# Antibody mutations against a Laceyella protein

The target is the carboxypeptidase regulatory-like domain-containing protein from Laceyella.

Target sequence: MNLTRFSSFFLSLLSISMLVSAGCNNLSGDAPNPQPGQRITVTGTVVDTDGHPIAQVLVMPEPADDKSGPIPEIAVYTDAEGRFSWTVPPGTYDFVFRKPGYALHKERVQAIPGKQAPHLRVQLKPN

Starting antibody Fv, with heavy (H:) and light (L:) chains each numbered sequentially: VH: QVQLVQSGAEVKKPGASVKVSCKAFGYTFTNYYMHWVRQAPGQGLEWVGWIYPGNGETNYAQKFQGRVTMTRDTSISTAYMELSRLRSDDTAVYYCARARKTYFAMGIWGQGTMVTVSS VL: DIQMTQSPSSVSASVGDRVTIACRASESIDVILNWYQQRPGKAPQLLIYAAFMLQSGVPSRFSGSGSGTDFTLTINSLQPEDFATYYCQQGRKIPTTFGGGTKLEIK

All structures and binding effects here are inferred by computation, not observed in experiments.

## Mutant 1

Q: H:F104S replaces a CDR-H3 phenylalanine that only grazes target P32 and E73. How is this mutant predicted to fare against the starting design?

A: It fares better and becomes the incumbent, the design that the next mutation builds on. The pose shifts, and H:S104 hydrogen bonds to target E73 through both backbone and side chain. A small hydroxyl probably suits this acidic neighbor better than a bulky, nonpolar ring.

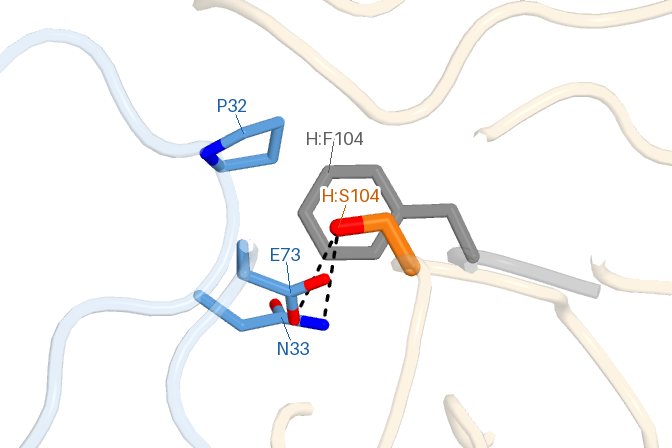
H:F104S near target P32, N33 and E73, with the old side chain gray, the new one orange and target residues blue. Dashes in these pictures mark polar contacts in a single prediction; only those that persist from model to model count as bonds in the text.

## Mutant 2

Q: H:K101 in CDR-H3 lies against target P63, S68 and P70 and hydrogen bonds to the backbones of D66, S68 and I71. What does H:K101T do to predicted affinity?

A: Nothing meaningful, and the incumbent stays. In a shifted pose, threonine only brushes target P63, P70 and I71, while H:Y103 loses its bond to target E73. The contacts do not explain why these losses cost so little.

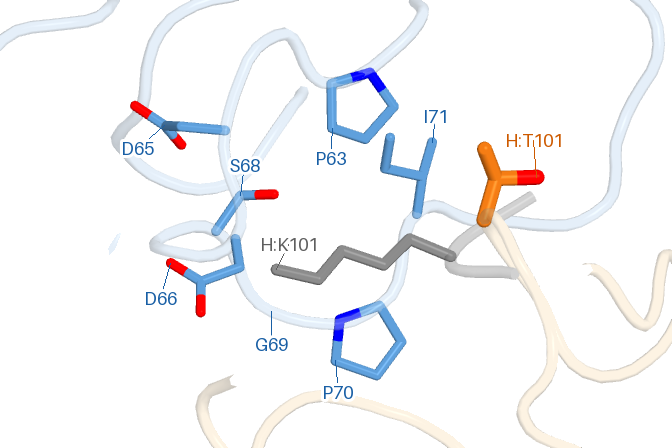
H:K101T beside target P63, D66, S68, P70 and I71.

## Mutant 3

Q: This mutant combines H:T28S, H:H35Q and H:K101L. In CDR-H1, H:T28 hydrogen bonds to target D66 and H:H35 has no lasting contact, while H:K101 lies along the target's P63–I71 stretch. Hypothetically, would these mutations make binding worse or better?

A: Better, by prediction, and all three enter the incumbent. The pose shifts, and H:L101 nestles against target P63, D66, G69 and P70, keeping the backbone bond to I71. H:S28 only skims target D66, and H:Q35 finds no partner. Leucine plausibly suits the proline-lined surface, but this mutant cannot separate the three effects.

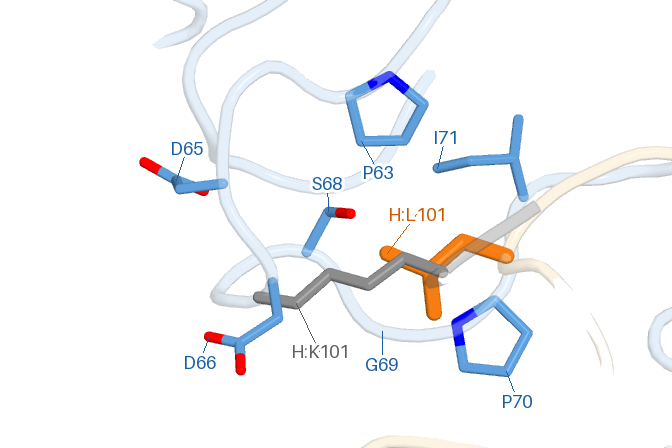
H:K101L among target P63, D66, G69, P70 and I71.

## Mutant 4

Q: L:D30 in CDR-L1 rests against target A75. In the computational model, does L:D30S tighten or loosen the complex?

A: It loosens the complex greatly, so the incumbent keeps its aspartate. No reliable pose emerges, leaving serine's contacts unknown. The modest contact with target A75 does not account for so large an effect.

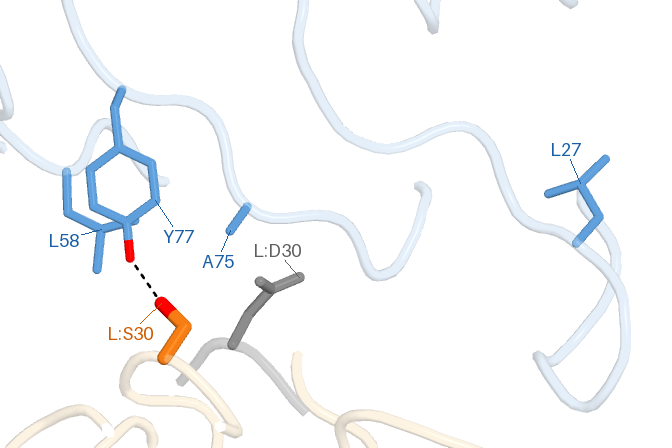
L:D30S with target L27, L58, A75 and Y77.

## Mutant 5

Q: H:L101I swaps in an isomer of the leucine that covers target P63, D66, G69 and P70. Which is predicted to bind more strongly, mutant or incumbent?

A: The incumbent, by far, and it stays. The mutant cannot be placed on the target with confidence. The two residues are similarly hydrophobic, so shape probably matters. Branching next to the backbone is not a full explanation, since threonine shares that feature and roughly matches lysine here.

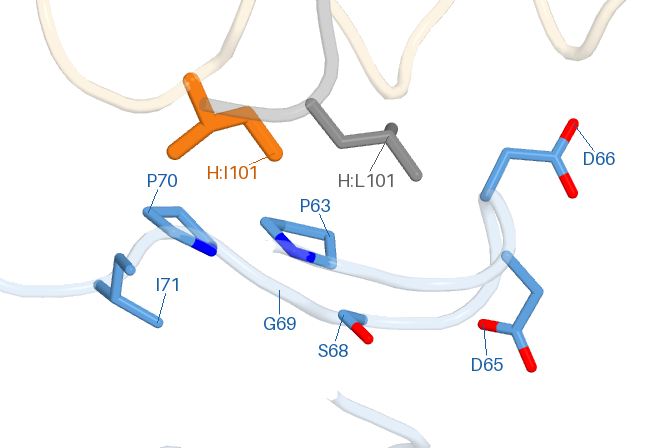
H:L101I alongside target P63, D66, G69 and P70.

## Mutant 6

Q: H:Y103 in CDR-H3 leans on target M60, and its backbone hydrogen bonds to target E73. How is H:Y103R predicted to fare against the incumbent?

A: It fares far better and becomes the new incumbent. H:R103 hydrogen bonds to target N33 in a shifted pose. Elsewhere, H:T102 now meets target E73, L:A50 meets target M60, and L:M53 meets target E62. Arginine's long, polar side chain may both reach a new partner and let neighboring loops settle more closely.

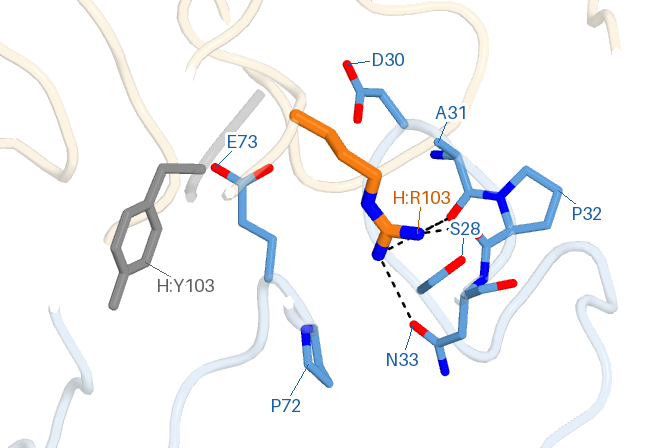
H:Y103R near target P32, N33 and E73, with the old binder laid onto the new pose.

## Mutant 7

Q: H:N31 hydrogen bonds to the backbone of target D66, H:L101 covers target P63 and P70, and H:R103 bonds to target N33. What do H:N31R, H:L101R and H:R103Y together do to predicted affinity?

A: They lower it sharply, and the incumbent stands. In a different pose, H:R31 bonds to the backbone of target K67, and H:R101 adds hydrogen bonds and a salt bridge to target D66. H:Y103 returns to target M60 and E73. Undoing mutant 6 is a likely contributor, though the other mutations may also cost something.

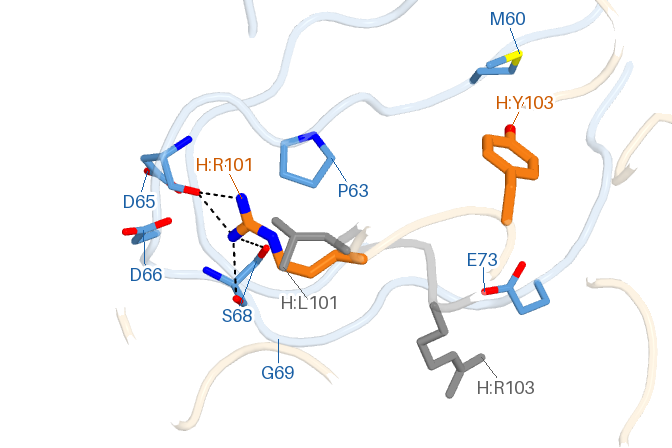
H:L101R and H:R103Y near target M60, D66 and E73, with the old binder overlaid on the new pose.

## Mutant 8

Q: H:Q35H restores the starting histidine where glutamine makes no consistent target contact. Would it be expected to make binding worse or better?

A: Neither, and the incumbent keeps glutamine. Histidine also stays clear of the target. This suggests that the gain in mutant 3 owes little to H:H35Q.

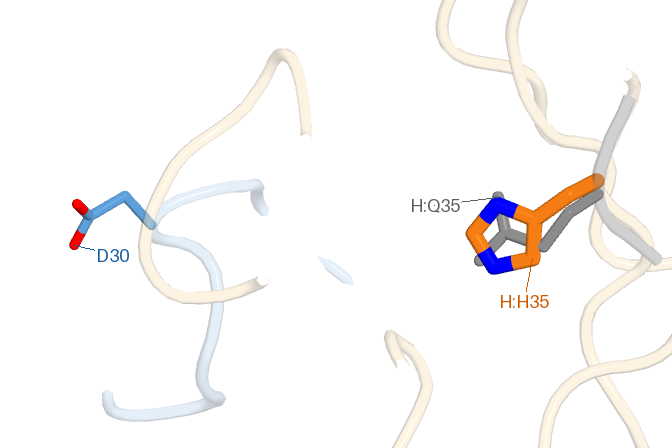
H:Q35H shown with target D30.

## Mutant 9

Q: H:R103L puts a nonpolar side chain in place of the arginine bonded to target N33. Does it tighten or loosen the modelled complex?

A: It loosens it considerably and is not kept. H:L103 makes a backbone bond to target E73, but its side chain cannot hydrogen bond to N33. The pose shifts, and H:L101 loses its hold on target D66, G69 and P70. Arginine therefore seems to help position the rest of CDR-H3.

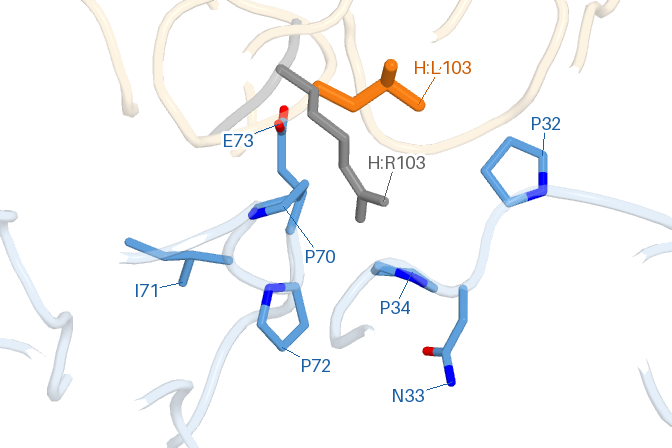
H:R103L amid target N33, P70, I71 and E73.

## Mutant 10

Q: H:L101F, L:F52W and L:I94L come together. H:L101 lines the target's P63–I71 stretch, L:F52 in CDR-L2 sits on target L58 and R98, and L:I94 in CDR-L3 grazes target D30. Which ranks as the stronger predicted binder, mutant or incumbent?

A: The incumbent, by a wide margin. In a shifted pose, H:F101 keeps only target P63 and the backbone bond to I71. L:W52 keeps only target R98, and L:L94 has no stable contact. The larger aromatics may fit these surfaces poorly, but no single mutation can be blamed.

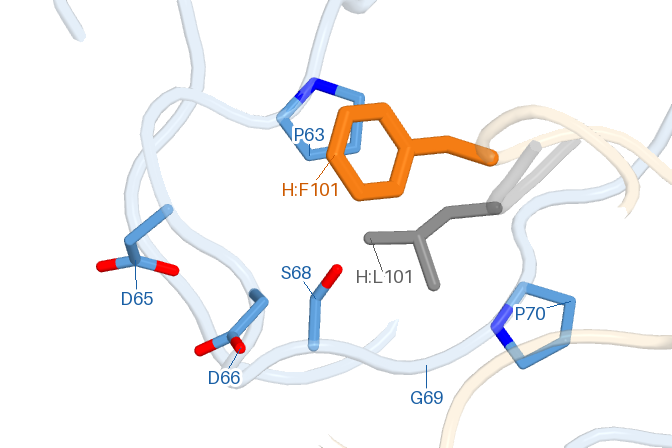
H:L101F next to target P63, D66, G69 and P70.

## Mutant 11

Q: H:S28 makes only glancing contact with target D66. How is H:S28R expected to fare compared with the incumbent?

A: About equally, so serine stays. H:R28 lies against target D66 and forms a salt bridge with it. The cost of stripping water from both charges and restraining a flexible side chain may cancel the attraction.

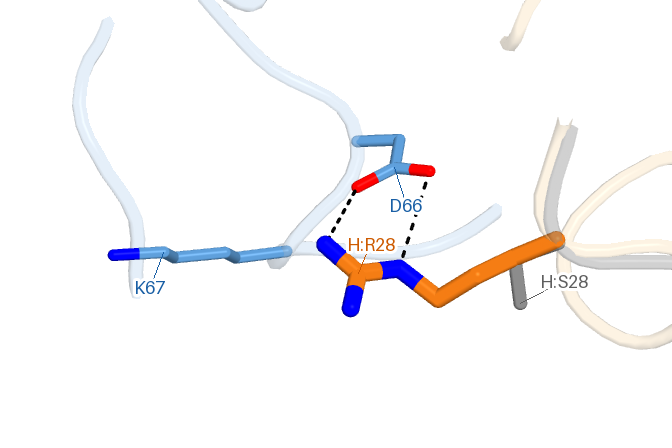
H:S28R beside target D66 and K67.

## Mutant 12

Q: H:Q35 has no regular partner, H:W50 in CDR-H2 rests on target P32, and H:S104 hydrogen bonds to target E73. What do H:Q35R, H:W50I and H:S104N do to computed affinity?

A: They lower it greatly, and none is carried forward. H:R35 forms a salt bridge with target D30, and H:I50 touches target D30, A31 and P32. H:N104 still meets target E73, but without the hydrogen bonds. Losing those bonds, or the tryptophan ring against proline, may outweigh the added contacts.

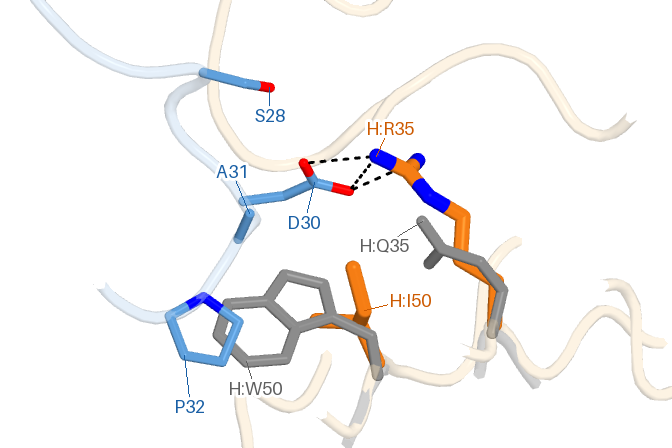
H:W50I and H:Q35R near target S28, D30, A31 and P32.

## Mutant 13

Q: H:Y32 lies against target D66, H:W50 covers target P32, and L:G91 in CDR-L3 just reaches target E73. Hypothetically, would H:Y32F, H:W50P and L:G91D make binding worse or better?

A: Far worse in the model, so the incumbent remains. The pose shifts, with H:F32 still on target D66 and H:P50 making no lasting contact. L:D91 hydrogen bonds to target S28 but brings its negative charge close to target E73. Charge repulsion and the loss of tryptophan's packing are both plausible causes.

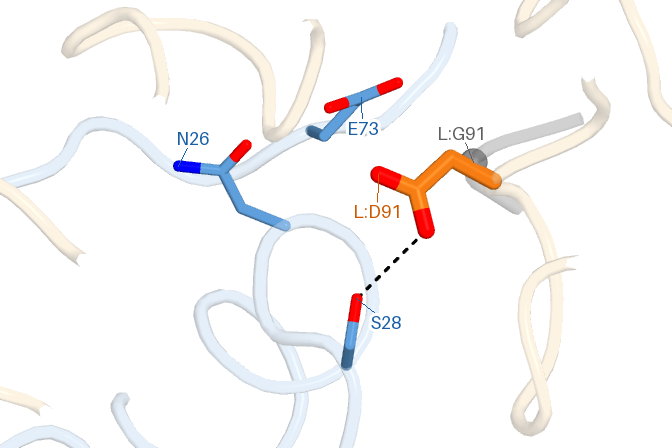
L:G91D with target N26, S28 and E73.

## Mutant 14

Q: H:L101N puts a polar residue of similar size where leucine contacts target P63, D66, G69 and P70. Does it tighten or loosen the computed complex?

A: It loosens it greatly, and leucine stays. H:N101 touches only target P70 and bonds to the backbone of I71. As the pose shifts, H:T102 leaves target E73 and L:M53 leaves target E62. An amide probably cannot replace leucine's broad nonpolar fit.

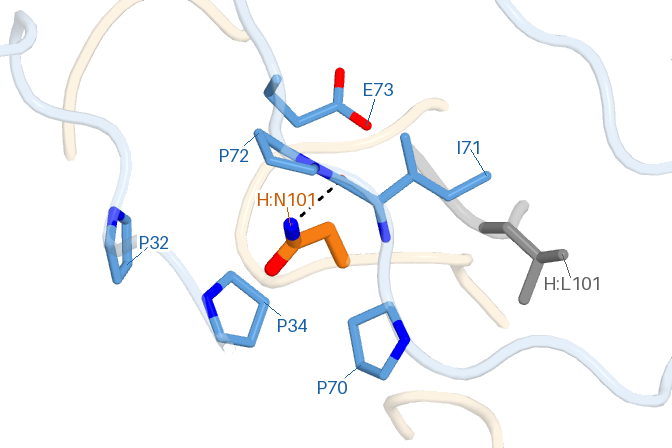
H:L101N near target P70, I71 and E73, with the old binder superposed on the new pose.

## Mutant 15

Q: This mutant carries H:R100T, H:R103G and L:R92K. H:R100 forms a salt bridge with target E62, H:R103 bonds to target N33, and L:R92 brushes target S28 and G29. Which should bind more strongly in the model, mutant or incumbent?

A: The incumbent, by a long way. The pose shifts and H:T100 has no dependable contact, while H:G103 only grazes target E73 and L:K92 only grazes target S28. Removing the polar links of both CDR-H3 arginines is the likely cause, though their shares are unknown.

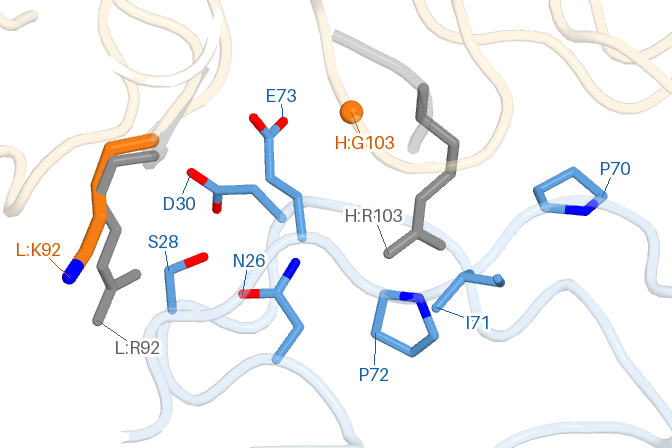
H:R103G and L:R92K among target S28, D30, P72 and E73.

## Mutant 16

Q: H:W50 sits on target P32, H:R103 bonds to target N33, and L:K93 has no persistent contact. How are H:W50R, H:R103K and L:K93S together predicted to fare against the incumbent?

A: They fare worse and are not kept. H:R50 skims target A31, H:K103 lies against target E73 without the N33 bond, and L:S93 stays uninvolved. H:L101 also loses target P70. Positive charge alone may not reproduce arginine's role, although removing the tryptophan could also explain the decline.

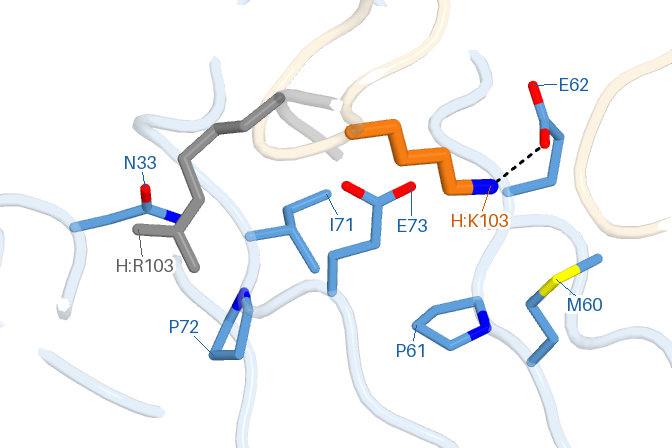
H:R103K near target N33, M60, E62 and E73.

## The best design and what the target wants

The best design is mutant 6, which carries H:T28S, H:H35Q, H:K101L, H:Y103R and H:F104S. It is predicted to bind far better than the start, and its interface is modelled with confidence.

Final sequence: VH: QVQLVQSGAEVKKPGASVKVSCKAFGYSFTNYYMQWVRQAPGQGLEWVGWIYPGNGETNYAQKFQGRVTMTRDTSISTAYMELSRLRSDDTAVYYCARARLTRSAMGIWGQGTMVTVSS VL: DIQMTQSPSSVSASVGDRVTIACRASESIDVILNWYQQRPGKAPQLLIYAAFMLQSGVPSRFSGSGSGTDFTLTINSLQPEDFATYYCQQGRKIPTTFGGGTKLEIK

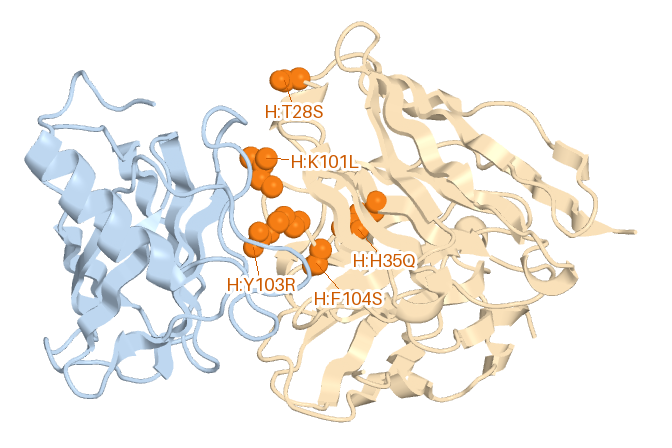
The whole final complex, with the target pale blue, the binder pale orange and side chains that differ from the start as orange spheres.

The predictions favor an interface centered on CDR-H3. Single mutations support leucine at H:101 against target P63 and P70, arginine at H:103 reaching target N33, and a small hydrogen-bonding serine at H:104 beside target E73. They also favor keeping L:D30, for reasons the contacts leave unclear.

Combined mutations give less direct support to the salt bridge between H:R100 and target E62, the ring of H:W50 on target P32, and L:F52 on target L58 and R98. There is some freedom at H:28, which accepts serine or arginine, and at H:35, which accepts glutamine or histidine.

The predictions disfavor isoleucine or asparagine at H:101, tyrosine or leucine at H:103, and possibly an acidic residue near target E73. An added salt bridge does not guarantee a gain, so judge each mutation by what happens across the whole interface.